# Antibody Fv replacements against a RelE/ParE family toxin

The target is a type II toxin-antitoxin system RelE/ParE family toxin from Frigoriflavimonas asaccharolytica.

Target sequence: MVGKITFTSRFIQQLDYLQQALYQEKYFSSIENVDVYIDKIYDYIEENIEKPTVRKNNQAKFKKHGKKYLKYKANQRTTWYIFFDDKDGKFLVNYIINNHSHTFSELL

Starting Fv, with heavy (HC) and light (LC) chains each numbered sequentially: VH: QVQLVETGGGLVQPGGSLRLSCEASEINFSDDYMTWVRQAPGKGLEWVSLIFPDGKAYLSDSLKGRFTVSRDNSKNTMNLEMNSLRAGDTAVYYCARESYDGDIPMDVWGQGTTVTVSS VL: AIQLTQSPSSLSASVGDRVTITCQATHDVLDILNWYQQKPGKAPKLLIYDADILHTGVPSRFSGSGFGTTFTFTISSLQPEDIATYFCHQPYMFRDIFGPGTKVEIK

Here is the predicted structure of the unmutated complex.
């Protein structure tokens, strides 16, 4: 598993932006709770990216972000969509959005 | 496992007030999102309110200022306070929950309580 | 505000017919779109969530598809007990939005 998954700098920047937004808006009582939330997104990717439940990305407006995606339901109202490509048993994770916004600046 | 029962419906004159209650018969109400949905006779479903586990509440824009929603997790109840009632508020009022554990939308509904606003 | 529309508003079909209902959203909802069945005098019942996932205990003749703004709901072989109104539903952030419903009857 280690070394099979590469996260693009865009993806990492998106999660760093999310972490900053969650901390600044004080949605969590401590920075540790924010870090746990972000870690769960990464953990979900590592646990699920090889599973047959990954989905083909047939949507024209998201095609530039990868041919496949994962769905991660963080709670009853928030679902994260994680776009990636795979080749020769390796995975490139490119982009993340949620069901409320297509950018992290519009989170919540 | 969760059963929802609405009470408090009845006949009321325009301008009057009613308080509806939704009681869950099974435990773990405290983690669920709870919703009021209404249906006027012969009409579709209309969202009324959503209330989070911590009591933070959201109401339909057309009902703000007249309706208030609350919950008491120790009693497994959700309440809808309705004031300044109008004929257009005549409907069956359903409560529904979104399961925390299943990430499934409103999968448990009460059987509804009828509110009739008529002179 | 976000709106859902449905077509047709009503239909009549024979037992065994394939029935298709369409839901349109005014903005992109990805695949977060649900379908409810309501029989006369009863509370709504969840059939399909997230566009294409069958809820537990729902017969396999029911199916859904879609992503973005256009969604379809299909009954592959209409049965007498499927007489109902069918609603699409979108749980958005802090609110729920319902389509106007499609009434399904048997000829």
């Amino acid at each position: 598993m280690v070394g099979k998954i590469t996260f693009t700098s865009r993806f990492i920047q998106q999660l760093d932006y999310l972490q900053q937004a969650l901390y600044q808006e004080k949605y969590f009582s401590s920075i540790e709770n924010v870090d746990v939330y972000i870690d769960k997104i990464y953990d979900y990717i590592e646990e699920n990216i090889e599973k047959p439940t990954v989905r083909k990305n047939n949507q024209a407006k998201f095609k530039k972000h990868g041919k496949k995606y994962l769905k991660y339901k963080a709670n009853q109202r928030t679902t994260w969509y994680i776009f990636f490509d795979d080749k020769d048993g390796k995975f490139l994770v490119n982009y993340i959005i949620n069901n409320h916004s297509h950018t992290f600046s519009e989170l919540l | 496992q969760v059963q929802l029962v609405e009470t408090g419906g009845g006949l009321v004159q325009p301008g009057g007030s009613l308080r509806l209650s939704c009681e869950a018969s099974e435990i773990n109400f405290s983690d669920d999102y709870m919703t009021w949905v209404r249906q006027a006779p012969g009409k579709g479903l209309e969202w009324v309110s959503l209330i989070f586990p911590d009591g933070k509440a959201y109401l339909s824009d057309s009902l703000k200022g007249r309706f208030t929603v609350s919950r008491d997790n120790s009693k497994n109840t959700m309440n809808l306070e309705m004031n300044s009632l109008r004929a257009g508020d005549t409907a069956v009022y359903y409560c529904a929950r979104e399961s925390y554990d299943g990430d499934i939308p409103m999968d448990v509904w009460g059987q509804g309580t009828t509110v009739t606003v008529s002179s | 505000a976000i709106q859902l529309t449905q077509s047709p508003s009503s239909l009549s079909a024979s037992v065994g017919d394939r029935v298709t209902i369409t839901c349109q959203a005014t903005h992109d909802v990805l695949d977060i779109l649900n379908w409810y069945q309501q029989k006369p005098g009863k509370a709504p019942k969840l059939l399909i969530y997230d566009a294409d996932i069958l809820h537990t205990g729902v017969p396999s003749r029911f199916s859904g598809s879609g992503f973005g703004t256009t969604f379809t709901f299909t009954i592959s072989s209409l049965q007498p007990e499927d007489i109902a109104t069918y609603f699409c539903h979108q749980p958005y952030m802090f609110r729920d939005i319902f389509g106007p419903g499609t009434k399904v009857e048997i000829k």

All structures and binding effects here are computed rather than measured, and may be mistaken.

## CDR-H1, CDR-H2 and CDR-L2

With HC D32Y and L50I, predicted binding is on par with that of the baseline, the starting Fv. HC Asp32 only grazes target Gln76, and tyrosine finds no steady partner. Isoleucine at HC 50 largely gives up leucine's packing against target Arg77, while HC Glu98 gains contact with Gln76. Neither replacement is kept.

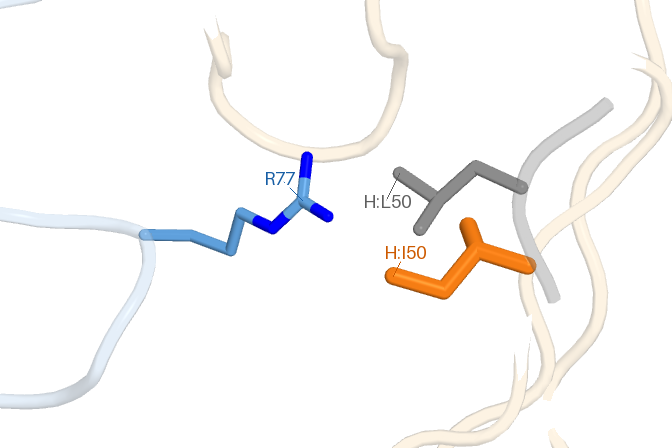
HC L50I beside target Arg77, with the old side chain in gray, the new one in orange and target residues in blue. Only one of the repeated predictions is pictured each time, with dashes for its possible hydrogen bonds; the text follows the consensus of the predictions, so the two can differ.

After LC D50N and I53L, the binder is predicted to bind more loosely, though the model cannot place it reliably. In the baseline, LC Asp50 forms salt bridges with target Lys71 and Lys73, while LC Ile53 only brushes target Arg55. The lost negative charge is a plausible cause, but the new contacts are unknown. The baseline stays.

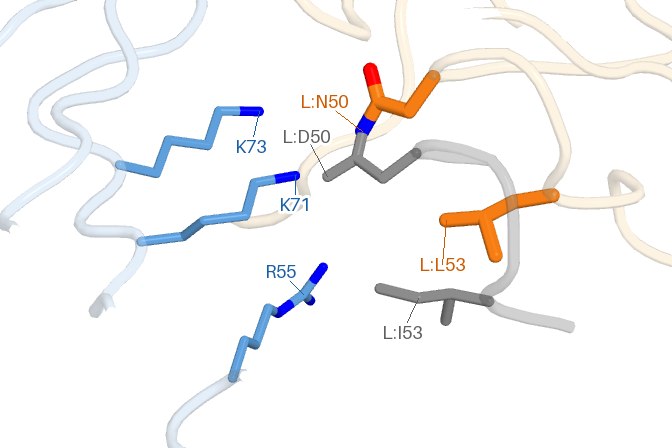
LC D50N and I53L with target Arg55, Lys71 and Lys73.

## CDR-L1, CDR-L3 and the heavy-chain rim

The modeled complex suggests that LC L30F with M93L tightens binding. LC Phe30 keeps leucine's contacts with target Phe62, Tyr81, Ile97 and Asn99 and reaches Asn98 as well. LC Leu93 still rests against target His100 and adds Phe104. Both may fit these ring-rich surfaces more fully, though their shares cannot be separated. This mutant becomes the baseline.

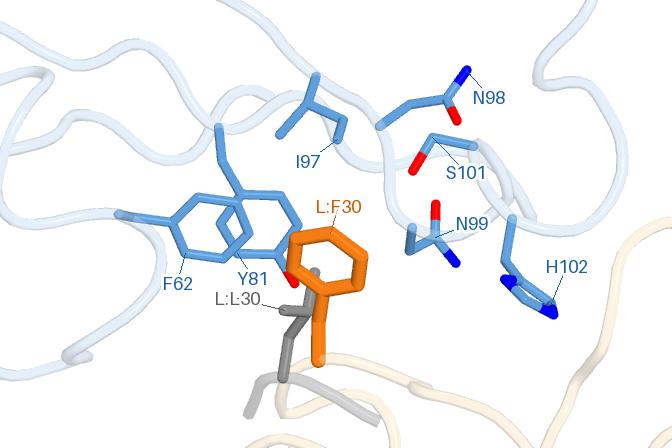
LC L30F among target Phe62, Tyr81, Ile97, Asn98, Asn99, Ser101 and His102.

Predicted affinity after HC S99N stands level with the baseline's. Serine and asparagine alike only skim target Gln76, so the amide seems to have little to work with. Elsewhere, LC Phe67 gains contact with target Tyr81, and HC Asp31 loses a backbone hydrogen bond to Gln76. The replacement is dropped.

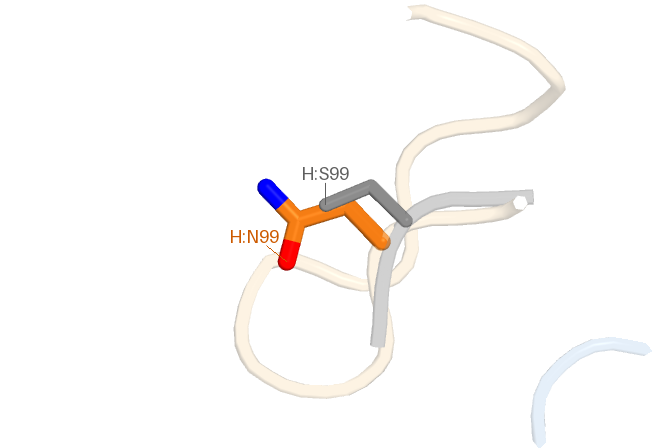
HC S99N, with no target residue near enough to be drawn.

With HC D31S, LC Y92G and LC F94Y, predicted binding is better than the baseline's. LC Gly92 gives up tyrosine's packing against target His100 and hydrogen bond to Thr103, but makes a backbone hydrogen bond to target Arg77. HC Ser31 loses the backbone bond to target Gln76, and LC Tyr94 loses phenylalanine's faint contact with Arg77. Glycine may let the loop settle around the arginine, although its effect is not isolated. All three are carried forward.

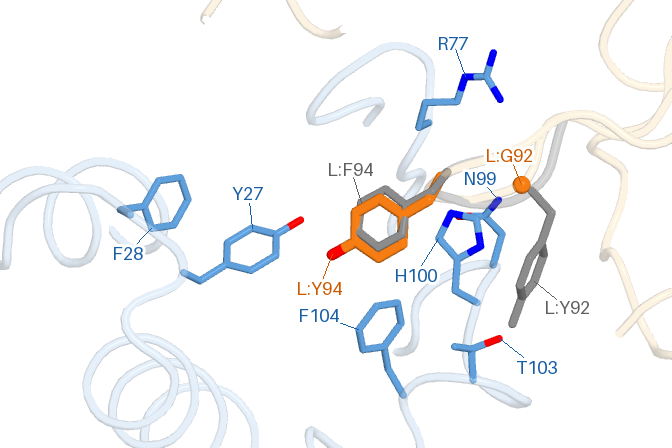
LC Y92G and F94Y near target Tyr27, Phe28, Arg77, Asn99, His100, Thr103 and Phe104.

## Around the target's arginines and lysines

After HC L50Y, LC D28Q and LC D96E, the binder is expected to bind far more loosely. LC Gln28 loses aspartate's salt bridge to target Lys61 and merely grazes Phe62 and Asn99. LC Glu96 keeps the salt bridge to target Arg77, and HC Tyr50 adds a hydrogen bond to leucine's packing there, but HC Tyr33 loses contact with that arginine. Lost charge pairing and crowding by larger side chains could both contribute. The mutant is set aside.

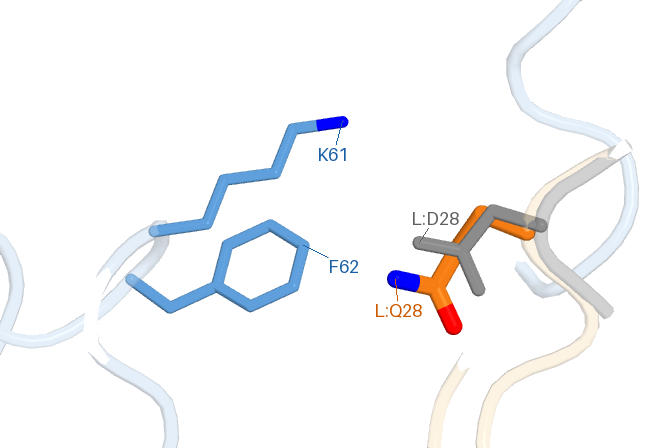
LC D28Q with target Lys61 and Phe62.

The modeled complex suggests that HC G102L with LC I32D greatly loosens binding. HC Gly102 lies lightly against target Lys73, Asn75 and Gln76, whereas leucine has no steady contact. LC Asp32 trades isoleucine's packing against target Thr79 and Asn99 for a hydrogen bond to Asn99, and LC Asp31 gains packing against target Tyr81. Putting a charge where a nonpolar side chain nestled may be costly. Neither replacement is kept.

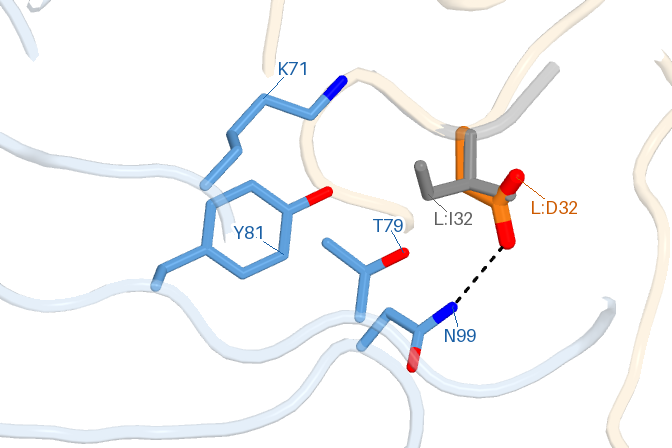
LC I32D among target Lys71, Thr79, Tyr81 and Asn99.

Predicted affinity after LC D50E and G92D is level with the baseline's. LC Glu50 preserves the salt bridges to target Lys71 and Lys73, suggesting that charge matters more here than length. LC Asp92 keeps the backbone bond to target Arg77, so that bond does not require glycine. Its added hydrogen bond to target His100 brings no evident net gain, and the baseline stays.

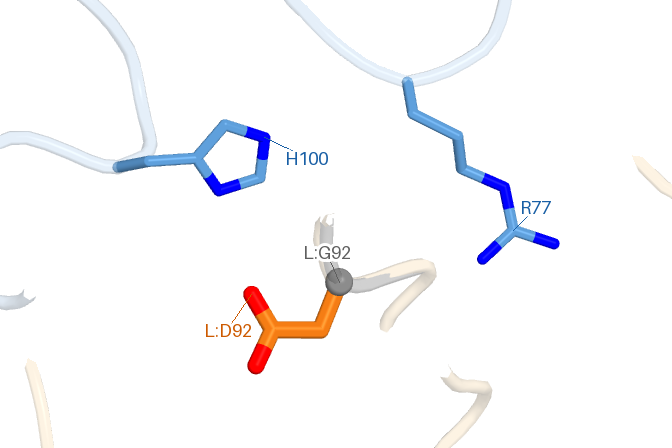
LC G92D with target Arg77 and His100.

With HC G102T and LC D96Y, predicted binding is far worse than the baseline's. HC Thr102 loses glycine's light contacts. LC Tyr96 lies against target Arg77 and hydrogen-bonds to it, but cannot replace aspartate's salt bridge. Although LC Leu93 now meets the arginine, LC Pro91 loses its packing there and LC Gly92 and Arg95 lose their backbone bonds. The bulky ring probably disrupts the loop's hold on Arg77. The mutant is discarded.

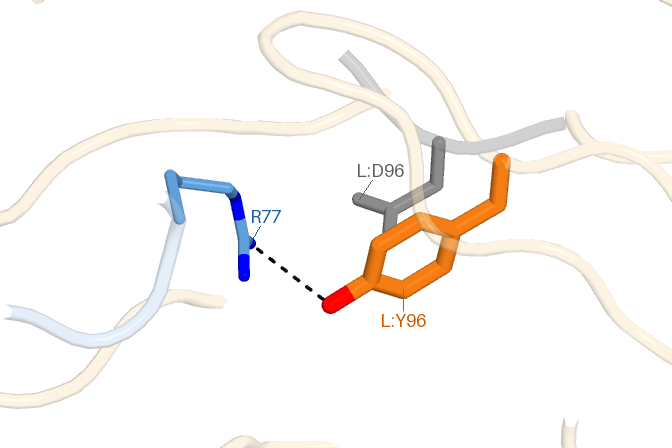
LC D96Y beside target Arg77.

After HC I104L, LC D50G and LC Y94V, the binder is predicted to bind more loosely. LC Gly50 forfeits the salt bridges to target Lys71 and Lys73. HC Leu104 and LC Val94, at positions that had no steady contact, only brush target Lys73 and Arg77 respectively, while HC Asp103 gains a backbone bond to Lys73. As with asparagine at LC 50, the missing acid is the likeliest cause. The baseline is retained.

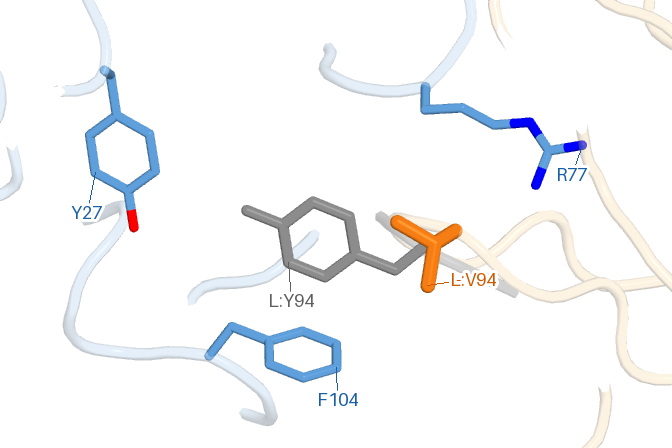
LC Y94V near target Tyr27, Arg77 and Phe104.

The modeled complex suggests that LC D31T, I32M and Y94R together loosen binding. LC Thr31 hydrogen-bonds to target Tyr81 and rests against it, but lacks aspartate's salt bridges to target Arg55 and Lys71. LC Met32 keeps contact with target Asn99 while shifting from Thr79 to Arg77, and LC Arg94 just reaches target Tyr27. Removing an acid and adding a base probably suits this positive surface poorly. None is carried forward.

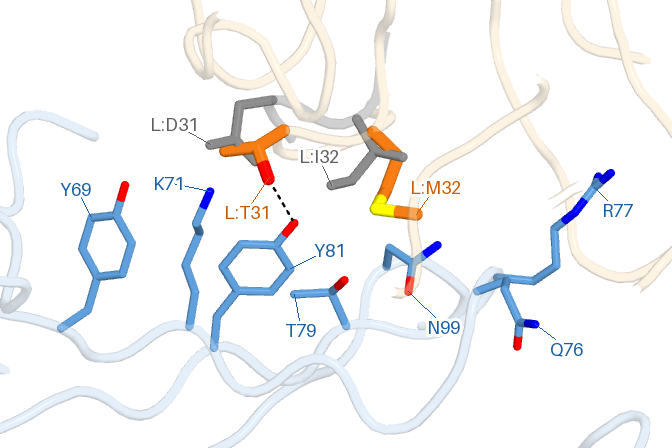
LC I32M and D31T among target Tyr69, Lys71, Gln76, Arg77, Thr79, Tyr81 and Asn99.

## CDR-H3 and neighboring loops

Predicted affinity after HC G102E stands level with the baseline's. Glutamate has no steady partner, so glycine's light contacts with target Lys73, Asn75 and Gln76 appear dispensable. This points toward LC I32D and D96Y as causes of the earlier large losses, though leucine and threonine at HC 102 are never tested alone. Glycine stays.

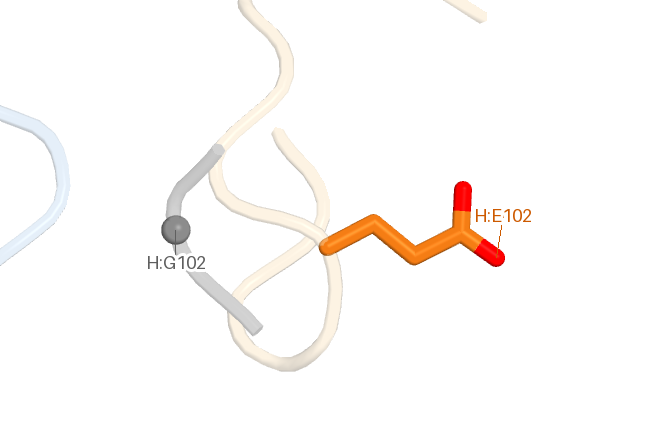
HC G102E, with the old binder laid onto the new pose and no target residue near enough to be drawn.

With HC D103P alone, predicted binding is better than the baseline's. Aspartate makes only faint contact with target Lys73 in the baseline, whereas proline sits against both Lys73 and Gln76. Its ring supplies nonpolar surface and may steady the loop. A nearby lysine evidently does not always call for an acid. This mutant becomes the baseline.

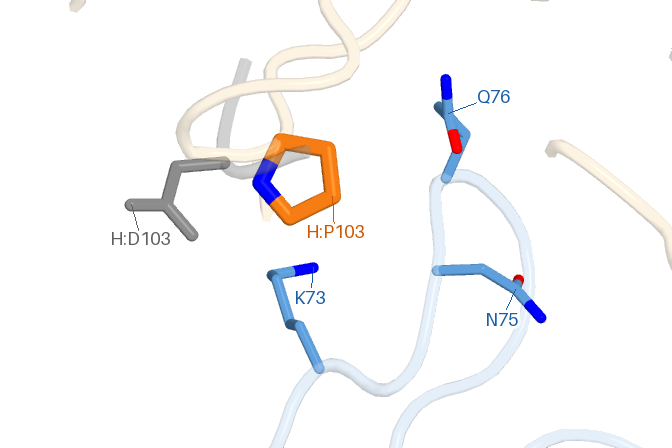
HC D103P with target Lys73, Asn75 and Gln76.

After HC A57P and LC R95V, the binder is expected to bind more tightly. HC 57 has no steady target contact before or after, and LC Val95 keeps arginine's backbone bond to target Arg77. Elsewhere, HC Ile104 gains a backbone bond to target Gln76, and LC Asp28 meets target His102. Contacts at the replaced positions do not explain the gain, which may reflect loop shape or reduced positive charge. Both replacements are kept.

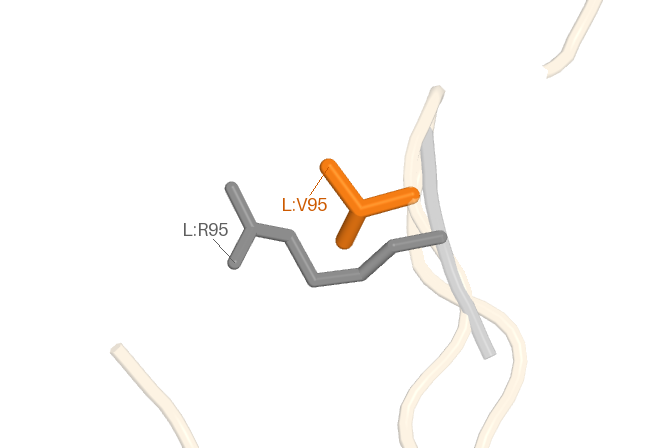
LC R95V, with no target residue near enough to be drawn.

The modeled complex suggests that HC S99G with P103V loosens binding. HC Gly99 turns a glancing contact with target Gln76 into a backbone bond. HC Val103 lies against target Lys73 but lacks the backbone bond that proline makes to it in the current baseline. HC Tyr100 also loses its hold on target Glu32, and HC Asp54 its hydrogen bond to target Ser30. A more flexible loop may position its neighbors less well. The baseline stays.

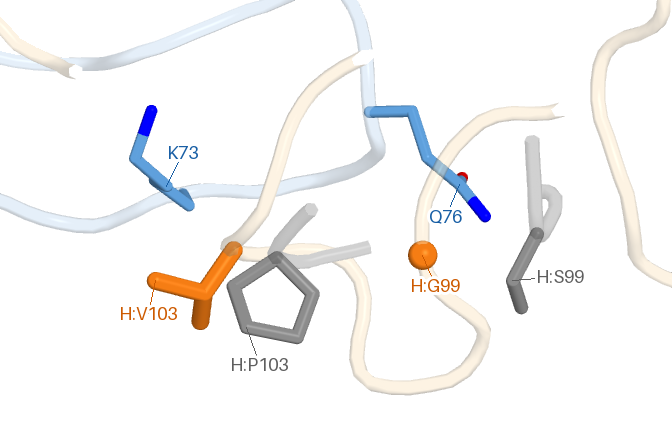
HC P103V and S99G with target Lys73 and Gln76.

Predicted affinity after HC Y100P falls below the baseline's. Tyrosine lies against target Ile31, Glu32 and Asn75, hydrogen-bonds to the latter two and pairs backbone to backbone with Gln76. Proline, lacking the aromatic ring, hydroxyl and backbone NH, only grazes Gln76. HC Asp54 and Ile104 also lose their bonds to target Ser30 and Gln76, and renewed packing by HC Pro103 apparently cannot compensate. Tyrosine is retained.

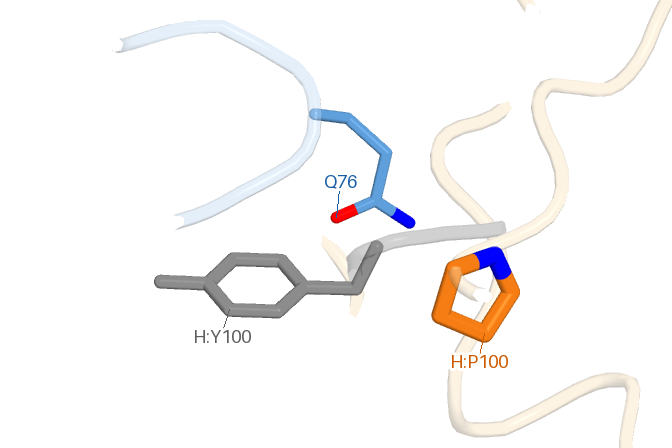
HC Y100P beside target Gln76, with the old binder laid onto the new pose.

## The assembled interface

The best design carries HC D31S, A57P and D103P with LC L30F, Y92G, M93L, F94Y and R95V. It is predicted to bind far better than the starting Fv, and its interface is modeled with confidence.

Final sequence: VH: QVQLVETGGGLVQPGGSLRLSCEASEINFSSDYMTWVRQAPGKGLEWVSLIFPDGKPYLSDSLKGRFTVSRDNSKNTMNLEMNSLRAGDTAVYYCARESYDGPIPMDVWGQGTTVTVSS VL: AIQLTQSPSSLSASVGDRVTITCQATHDVFDILNWYQQKPGKAPKLLIYDADILHTGVPSRFSGSGFGTTFTFTISSLQPEDIATYFCHQPGLYVDIFGPGTKVEIK

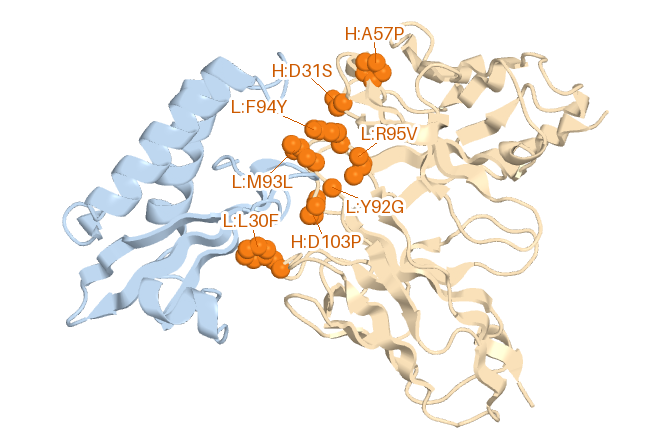
The final complex, with the target in pale blue, the binder in pale orange and side chains that differ from the start as orange spheres.

## What the target wants

The predictions favor acids facing the target's basic residues: LC Asp28 at Lys61, LC Asp31 at Arg55 and Lys71, and aspartate or glutamate at LC 50 for Lys71 and Lys73. Target Arg77 is the hub, paired with LC Asp96 and HC Glu98, bonded by the CDR-L3 backbone and flanked by HC Tyr33, HC Leu50 and LC Pro91.

They also favor nonpolar packing, with LC Phe30 against target Phe62, Tyr81 and Ile97, LC Ile32 against Thr79 and Asn99, and LC Leu93 against Tyr27, His100 and Phe104. In CDR-H3, the clearest preferences, each tested alone, are Tyr100 reaching target Ile31, Glu32 and Asn75, and Pro103 beside target Lys73.

The predictions argue against removing the light-chain acids, placing a charge at LC 32, crowding target Arg77 or replacing HC Tyr100 with proline. Apart from the last, these cautions rest on combined replacements, so the blame for any single one remains an inference.